# An antibody Fv against a Micromonospora BON domain protein

## The starting design

The starting design was an antibody Fv modelled against a helical face of a BON domain-containing protein from Micromonospora. All structures and outcomes here came from computational prediction rather than measurement, and real binding may differ.

Target: MVLPWPFPDDDARPSEPSPTPPGNDDRRIAAEVTQRLNGNRLTRRQRIVVEVQNRVVILGGTVESPDVRLTAGELAWGVHGVADVCNTLRLTNRQRPRR

Starting Fv: VH: QVQLQQSDAELVKPGASVKISCKASGYDFTLHNIHWAKQKPEQGLEWIGYIDLVLDFIKYNEKFKGKATLTADKSSSTAYMQLNSLTSEDSAVYFCKRYPPDHWGQGTTLTVSS VL: DIQMTQSPASLSVSVGETVTITCRASENIDKFLAWYQQKQGKSPQLLVYAANKLADGVPSRFSGSGSGTQYSLKINSLQSEDFGSYYCQHSYSHPLTFGGGTRLEIK

In silico complex, binder last:
């Protein structure tokens, strides 16, 4: 009998990135992605968290619309050296008109 | 190693429907968007729409609303496009594409013959 | 809808020449612009993204430039394998329209 998730204290999940440590490229990619997100009118007011591991950009948090999610992914992809983008952004449900 | 394998070419009669498949492998299908495009031999590419598998959201080019229906089966990592009420104007090569980042399927040729 | 006007529609050139293809957007697309190469019978392949970033594996003789509404793809020192069709596409807003294409033929 094998339990699928017996190990929560590791900073990794079963989908943990490669053990290769973050290099100068990951730090540069994170800074540039963050700069692009802060400079774009659609994305700069959103609650977007950027992580980069082994040249994979991970986008987390919430955005106002599907179009903003797409734009955030494109901005991350537009950074040189990005190997992949894991775009997990969700829609915020704040401030929806009731009527 | 990312691959999008599209279904085989189709030869169909006017008025029929066809469902083109796009099977994804080599990445987490549920975390990316799938776009579709049409290309006629002497015309350029036209964007049809996309499906966002994180949000379960579909956006169509207005030109293709009513003509195309986009769906996906997350358990089989397969996106689908159904084309209805076919006419000779629908004869084209149809591509699926993961985007962003770009990875294209090989294309599916649809021939609608009278 | 944002219209992409691509020119020229076709071009016949010799190996070793330098080629420039242009796309004009009907409104600002803020460098949300990609260039694709398509060989006969194949799917399009990404050459340039974000207006001026070269995709992995693309030879350095290709370059993209532009901002706002005006964009260009330049091919220095044309090689025989560069013939085919070229398309721009914006991703600034929906629909994601393509330029009309440029067929590059070798003399």

Binder residues are marked HC (heavy chain) or LC (light chain) and numbered sequentially along each chain; unmarked residues belong to the target.

The Fv lay along the helix running from Pro66 to Gly78. At one end, CDR-H2 covered Pro66, Arg69 and the loop residues Arg90 and Leu91, with HC Asp52 forming a salt bridge to Arg69. In the middle, HC Tyr99 and LC Ser91 hydrogen-bonded to Glu74, beside LC Phe32. At the far end, HC Pro100, HC Pro101 and LC Tyr49 gathered around Trp77. Each candidate was made from, and compared with, the best design so far, called the template.

## The light-chain loops

The first candidate carried LC p.Asp30Asn, at a CDR-L1 position with no stable target contact. The score was essentially unchanged, and the template stayed. LC Asn30 found no steady partner either. The pose shifted, losing the HC Val54 hydrogen bond to the Arg90 backbone and the contacts of LC Phe32 and LC Ser91 with Glu74, at no evident net cost.

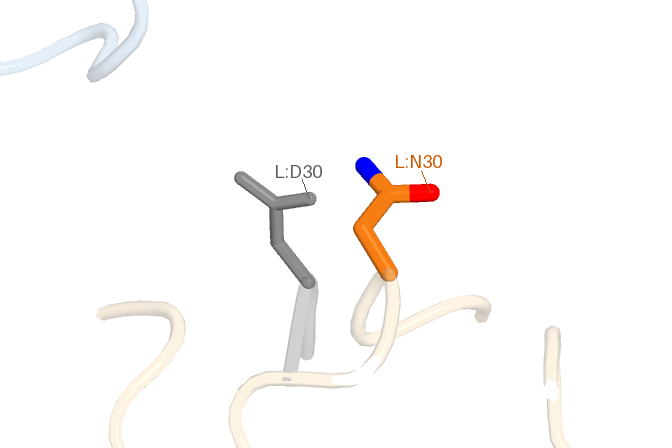
LC p.Asp30Asn, with the old binder laid onto the new pose, the old side chain gray and the new one orange; target residues, blue in other close-ups, are too distant to be drawn. The close-ups each come from a single predicted structure, whose polar contacts are dashed; a bond that most other predictions lack is treated as absent in the text.

LC p.Ser91Leu replaced the CDR-L3 serine that hydrogen-bonded to Glu74. The candidate was far inferior by the score and was discarded. No reliable pose emerged, so its contacts could not be read. Leucine cannot supply that hydrogen bond, and its bulk may have crowded the carboxylate.

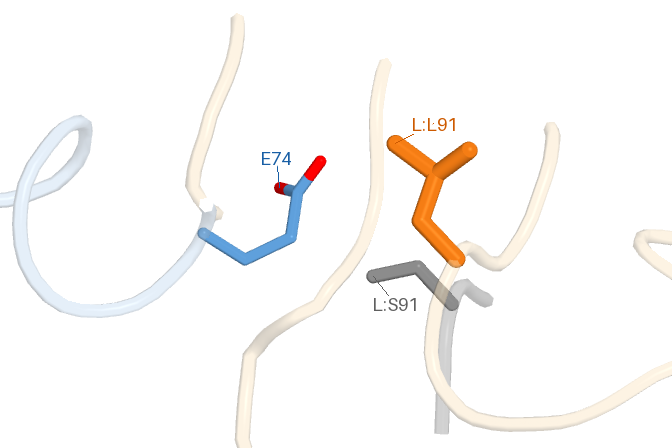
LC p.Ser91Leu beside target Glu74.

In CDR-L2, LC p.Lys53Ile changed a lysine that only grazed Gly78. The modelled interface improved greatly, and this candidate became the template. LC Ile53 packed against Gly78, Val79 and His80, although HC Tyr50 lost contact with Leu70. A compact hydrophobic side chain probably suited the end of the helix better than a flexible, charged one.

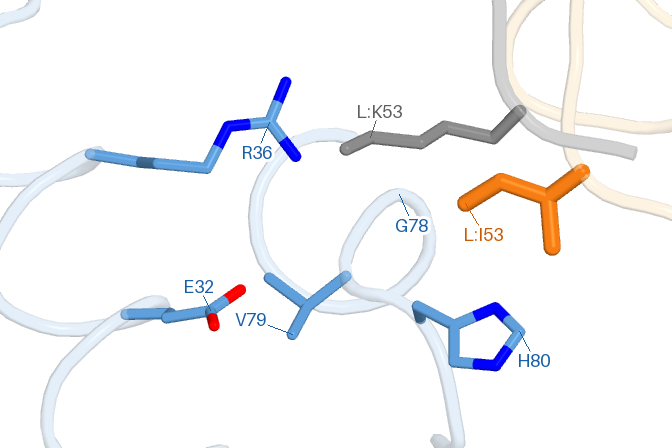
LC p.Lys53Ile with target Glu32, Arg36, Gly78, Val79 and His80.

## CDR-H3 and CDR-H2

HC p.Pro100Arg altered a CDR-H3 proline resting on Trp77. The result was superior by the score, and the mutation was carried forward. HC Arg100 still packed on Trp77, while the pose moved and three of the template's contacts disappeared: the HC Arg98 salt bridge to Asp84, HC Pro101 on Asp84, and LC Ala50 on Gly78. Arginine can lie favorably against an indole ring, but the contacts alone did not explain the gain.

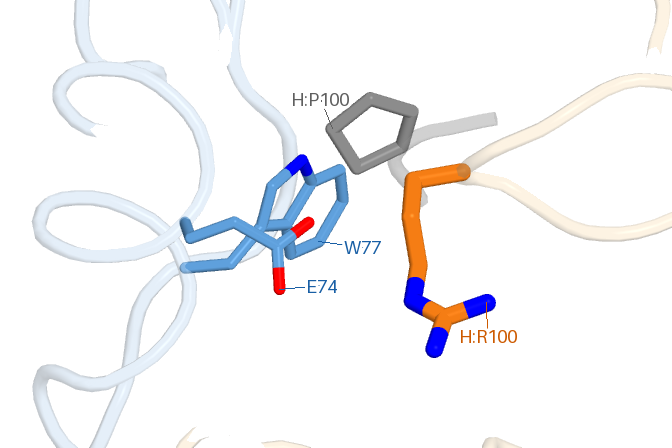
HC p.Pro100Arg with target Glu74 and Trp77.

HC p.Leu55Trp enlarged the CDR-H2 residue nestled among Pro66, Arg69, Arg90 and Leu91. The modelled interface deteriorated sharply, so leucine stayed. The tryptophan kept Arg69 and Arg90 but traded Pro66 and Leu91 for Thr88 and Leu89. Neighboring HC Val54 lost both its packing on Arg69 and its hydrogen bond to the Arg90 backbone. The indole was probably too large for the space between helix and loop.

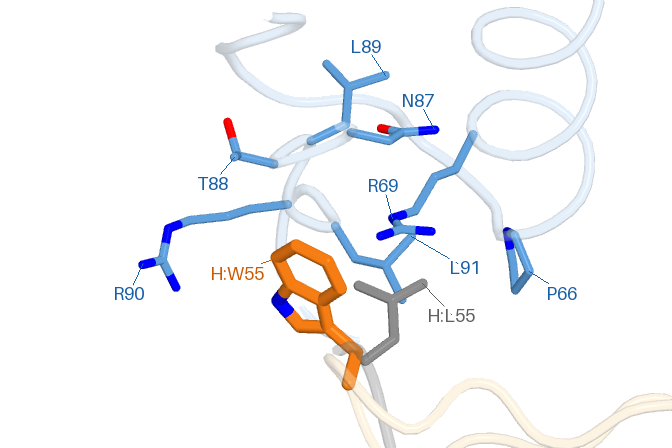
HC p.Leu55Trp with target Pro66, Arg69 and Asn87 through Leu91.

## Aromatic residues along the helix

HC p.Tyr99Trp exchanged a tyrosine that both packed on Glu74 and hydrogen-bonded to it. The score held level, leaving the template in place. Tryptophan reproduced both interactions, suggesting that either aromatic residue, each with a hydrogen-bond donor, could serve here.

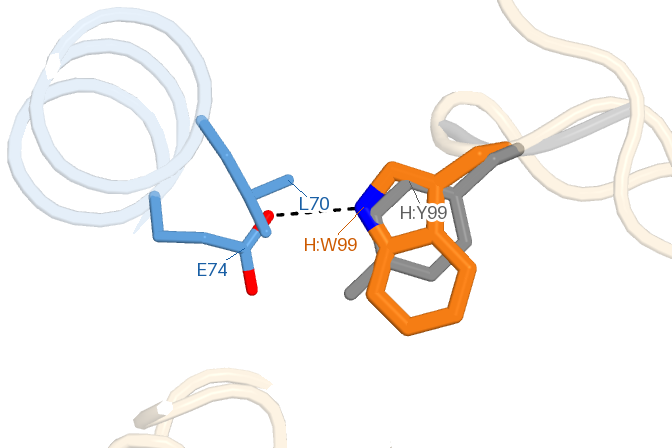
HC p.Tyr99Trp with target Leu70 and Glu74.

LC p.Phe32Gln removed the CDR-L1 ring that lay across Thr71, Glu74 and Leu75. This candidate proved inferior by the score and was not kept. Glutamine reached only Glu74, and new packing of LC His94 on Asp67 did not compensate. The flat, nonpolar ring had probably covered this stretch of helix better.

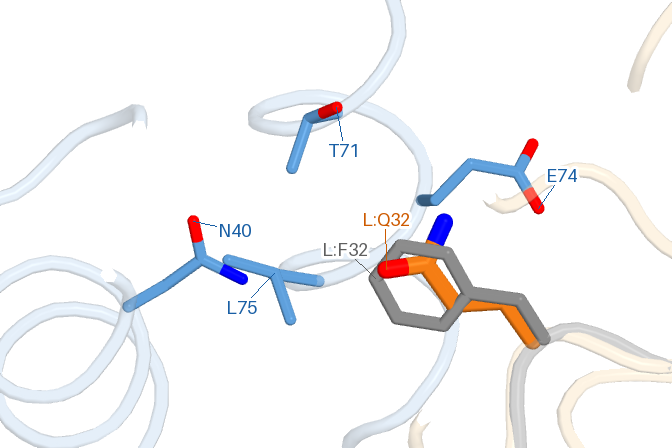
LC p.Phe32Gln with target Asn40, Thr71, Glu74 and Leu75.

LC p.Phe32Glu put an acid in place of the same ring. The modelled interface deteriorated relative to the template, which retained phenylalanine. The pose shifted, and glutamate packed only on Glu74, bringing two negative charges together. Repulsion may have contributed, but since neutral glutamine also fared poorly, lost packing on Thr71 and Leu75 was the likelier common cause.

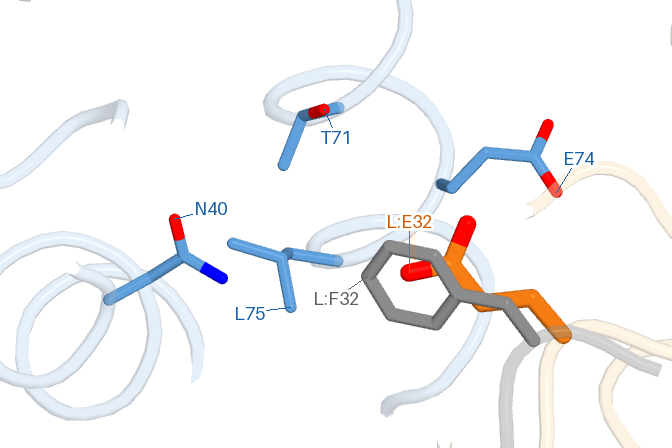
LC p.Phe32Glu with target Asn40, Thr71, Glu74 and Leu75.

LC p.Tyr49His changed a framework tyrosine that leaned on Trp77. The score hardly distinguished candidate from template, and the mutation was not adopted. Histidine maintained the Trp77 contact, so a smaller ring appeared sufficient.

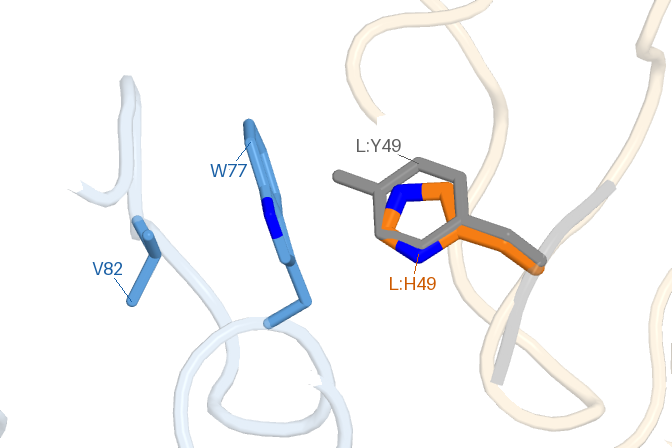
LC p.Tyr49His with target Trp77 and Val82.

LC p.Tyr49Trp put a larger ring in place of that tyrosine next to Trp77. By the score it was markedly inferior, and tyrosine remained. The new side chain also packed on Trp77, so the contacts offered no explanation. Given that histidine was tolerated, the site may have had room for a single ring but not a fused pair.

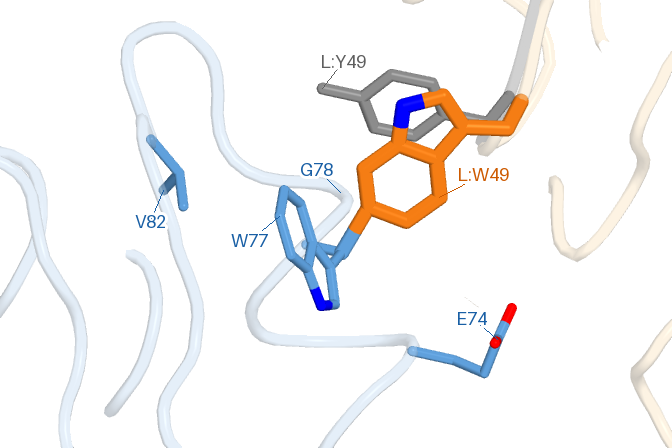
LC p.Tyr49Trp with target Glu74, Trp77, Gly78 and Val82.

HC p.Phe57Trp enlarged the CDR-H2 residue sitting against Pro66. The modelled interface neither improved nor deteriorated appreciably, and the template stood. Tryptophan kept Pro66 and also reached Pro97 and Arg98 near the target's C terminus. That tail may be too mobile for such contacts to add much.

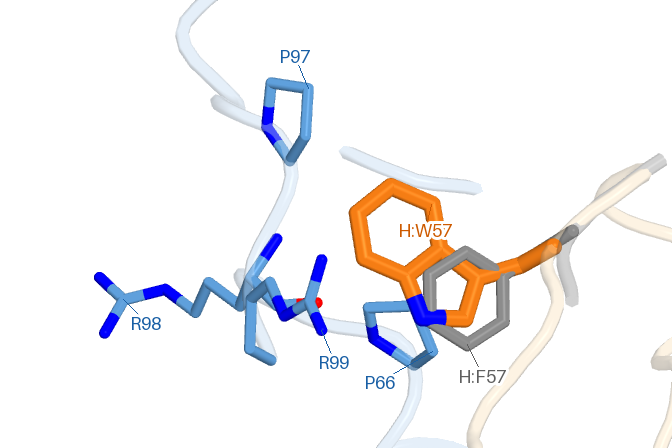
HC p.Phe57Trp with target Pro66, Pro97, Arg98 and Arg99.

## Around Trp77 and Leu70

HC p.Pro101Lys replaced the remaining CDR-H3 proline on Trp77. A large deterioration of the modelled interface followed, and the candidate was dropped. Lysine nevertheless kept the Trp77 contact and hydrogen-bonded to the Ala83 backbone, while HC Arg100 gained a salt bridge to Glu74. These additions did not account for the result; proline's rigidity may have mattered for the shape of the short loop.

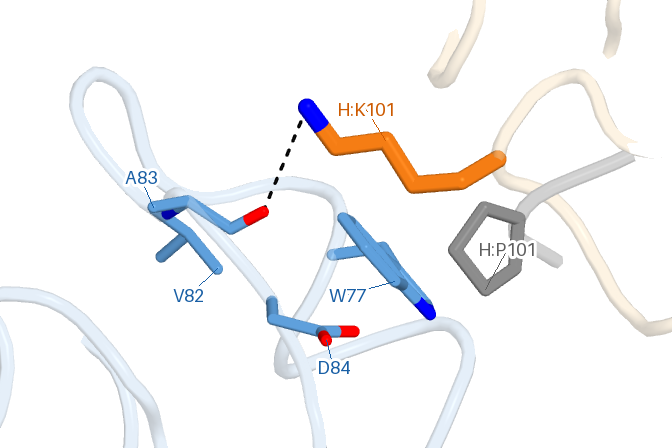
HC p.Pro101Lys with target Trp77, Val82, Ala83 and Asp84.

In CDR-H1, HC p.Asn33Tyr changed an asparagine that had hydrogen-bonded to Arg69 in the starting design but only brushed it in the template. The modelled interface improved, making this candidate the new template. HC Tyr33 packed on Leu70, plausibly restoring cover to a hydrophobic side chain that HC Tyr50 had left earlier.

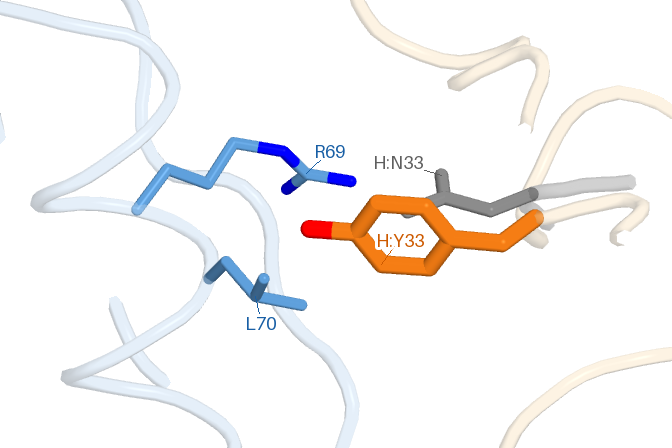
HC p.Asn33Tyr with target Arg69 and Leu70.

LC p.Ala50Thr enlarged a CDR-L2 alanine in marginal contact with Gly78. The score was much the same, and alanine was retained. Threonine packed on Gly78, but LC Ile53 lost His80, so one contact may simply have offset the other.

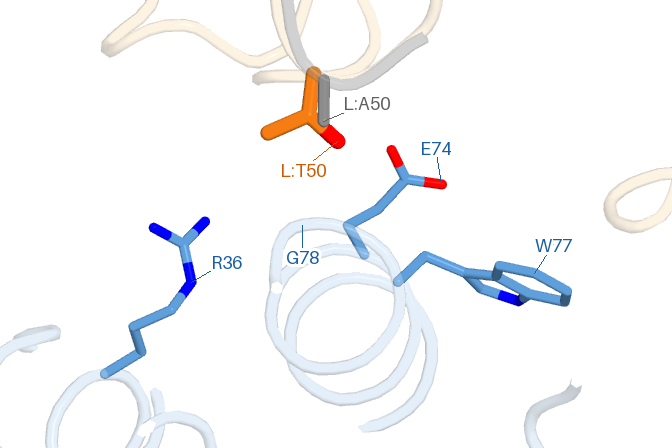
LC p.Ala50Thr with target Arg36, Glu74, Trp77 and Gly78.

HC p.Tyr33Pro replaced the tyrosine now lying on Leu70. The candidate was inferior by the score, so the template was kept. Proline made no lasting target contact, and new packing of LC Ser91 on Glu74 and of LC His94 on Asp67 and Leu70 did not make up the difference. Like asparagine, proline was probably too short to cover Leu70 from this position.

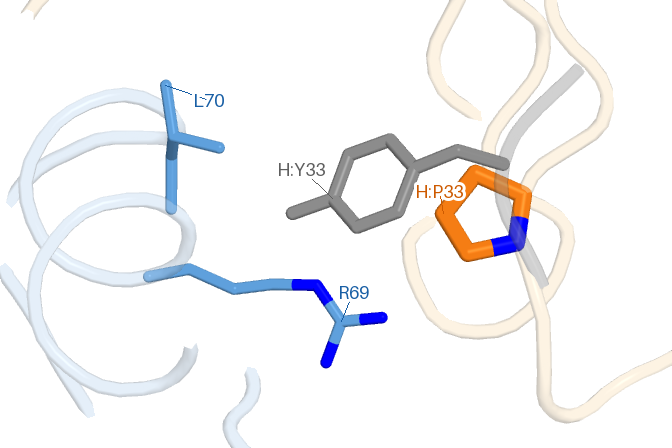
HC p.Tyr33Pro with target Arg69 and Leu70.

## The final design

The best design combined LC p.Lys53Ile, HC p.Pro100Arg and HC p.Asn33Tyr. It was far superior to the starting design by the score, and its interface was predicted with confidence.

Final Fv: VH: QVQLQQSDAELVKPGASVKISCKASGYDFTLHYIHWAKQKPEQGLEWIGYIDLVLDFIKYNEKFKGKATLTADKSSSTAYMQLNSLTSEDSAVYFCKRYRPDHWGQGTTLTVSS VL: DIQMTQSPASLSVSVGETVTITCRASENIDKFLAWYQQKQGKSPQLLVYAANILADGVPSRFSGSGSGTQYSLKINSLQSEDFGSYYCQHSYSHPLTFGGGTRLEIK

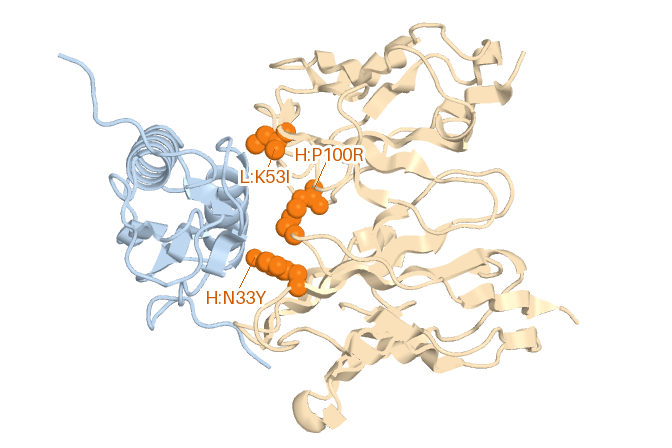
The final complex, with the target pale blue, the binder pale orange and the side chains that differ from the start as orange spheres.

## What the predictions favored

The predictions favored close-fitting, largely nonpolar cover along the helix: leucine at HC 55 among Pro66, Arg69, Arg90 and Leu91; tyrosine at HC 33 on Leu70; phenylalanine at LC 32 across Thr71, Glu74 and Leu75; and isoleucine at LC 53 on Gly78, Val79 and His80. Trp77 was best served by arginine at HC 100, proline at HC 101 and a single ring, tyrosine or histidine, at LC 49. Either phenylalanine or tryptophan at HC 57 suited Pro66.

Glu74 was well matched by an aromatic hydrogen-bond donor at HC 99 and a small serine at LC 91. The salt bridge from HC Asp52 to Arg69 and the packing of HC Val54 on Arg69 were also present in the final design, though neither binder position was varied.

The predictions disfavored tryptophan at HC 55 or LC 49, leucine at LC 91, glutamine or glutamate at LC 32, lysine at HC 101 and proline at HC 33. Extra contacts alone did not ensure a better modelled interface, and the clearest gain came where a charged residue that scarcely reached the target gave way to a hydrophobic one that packed against it.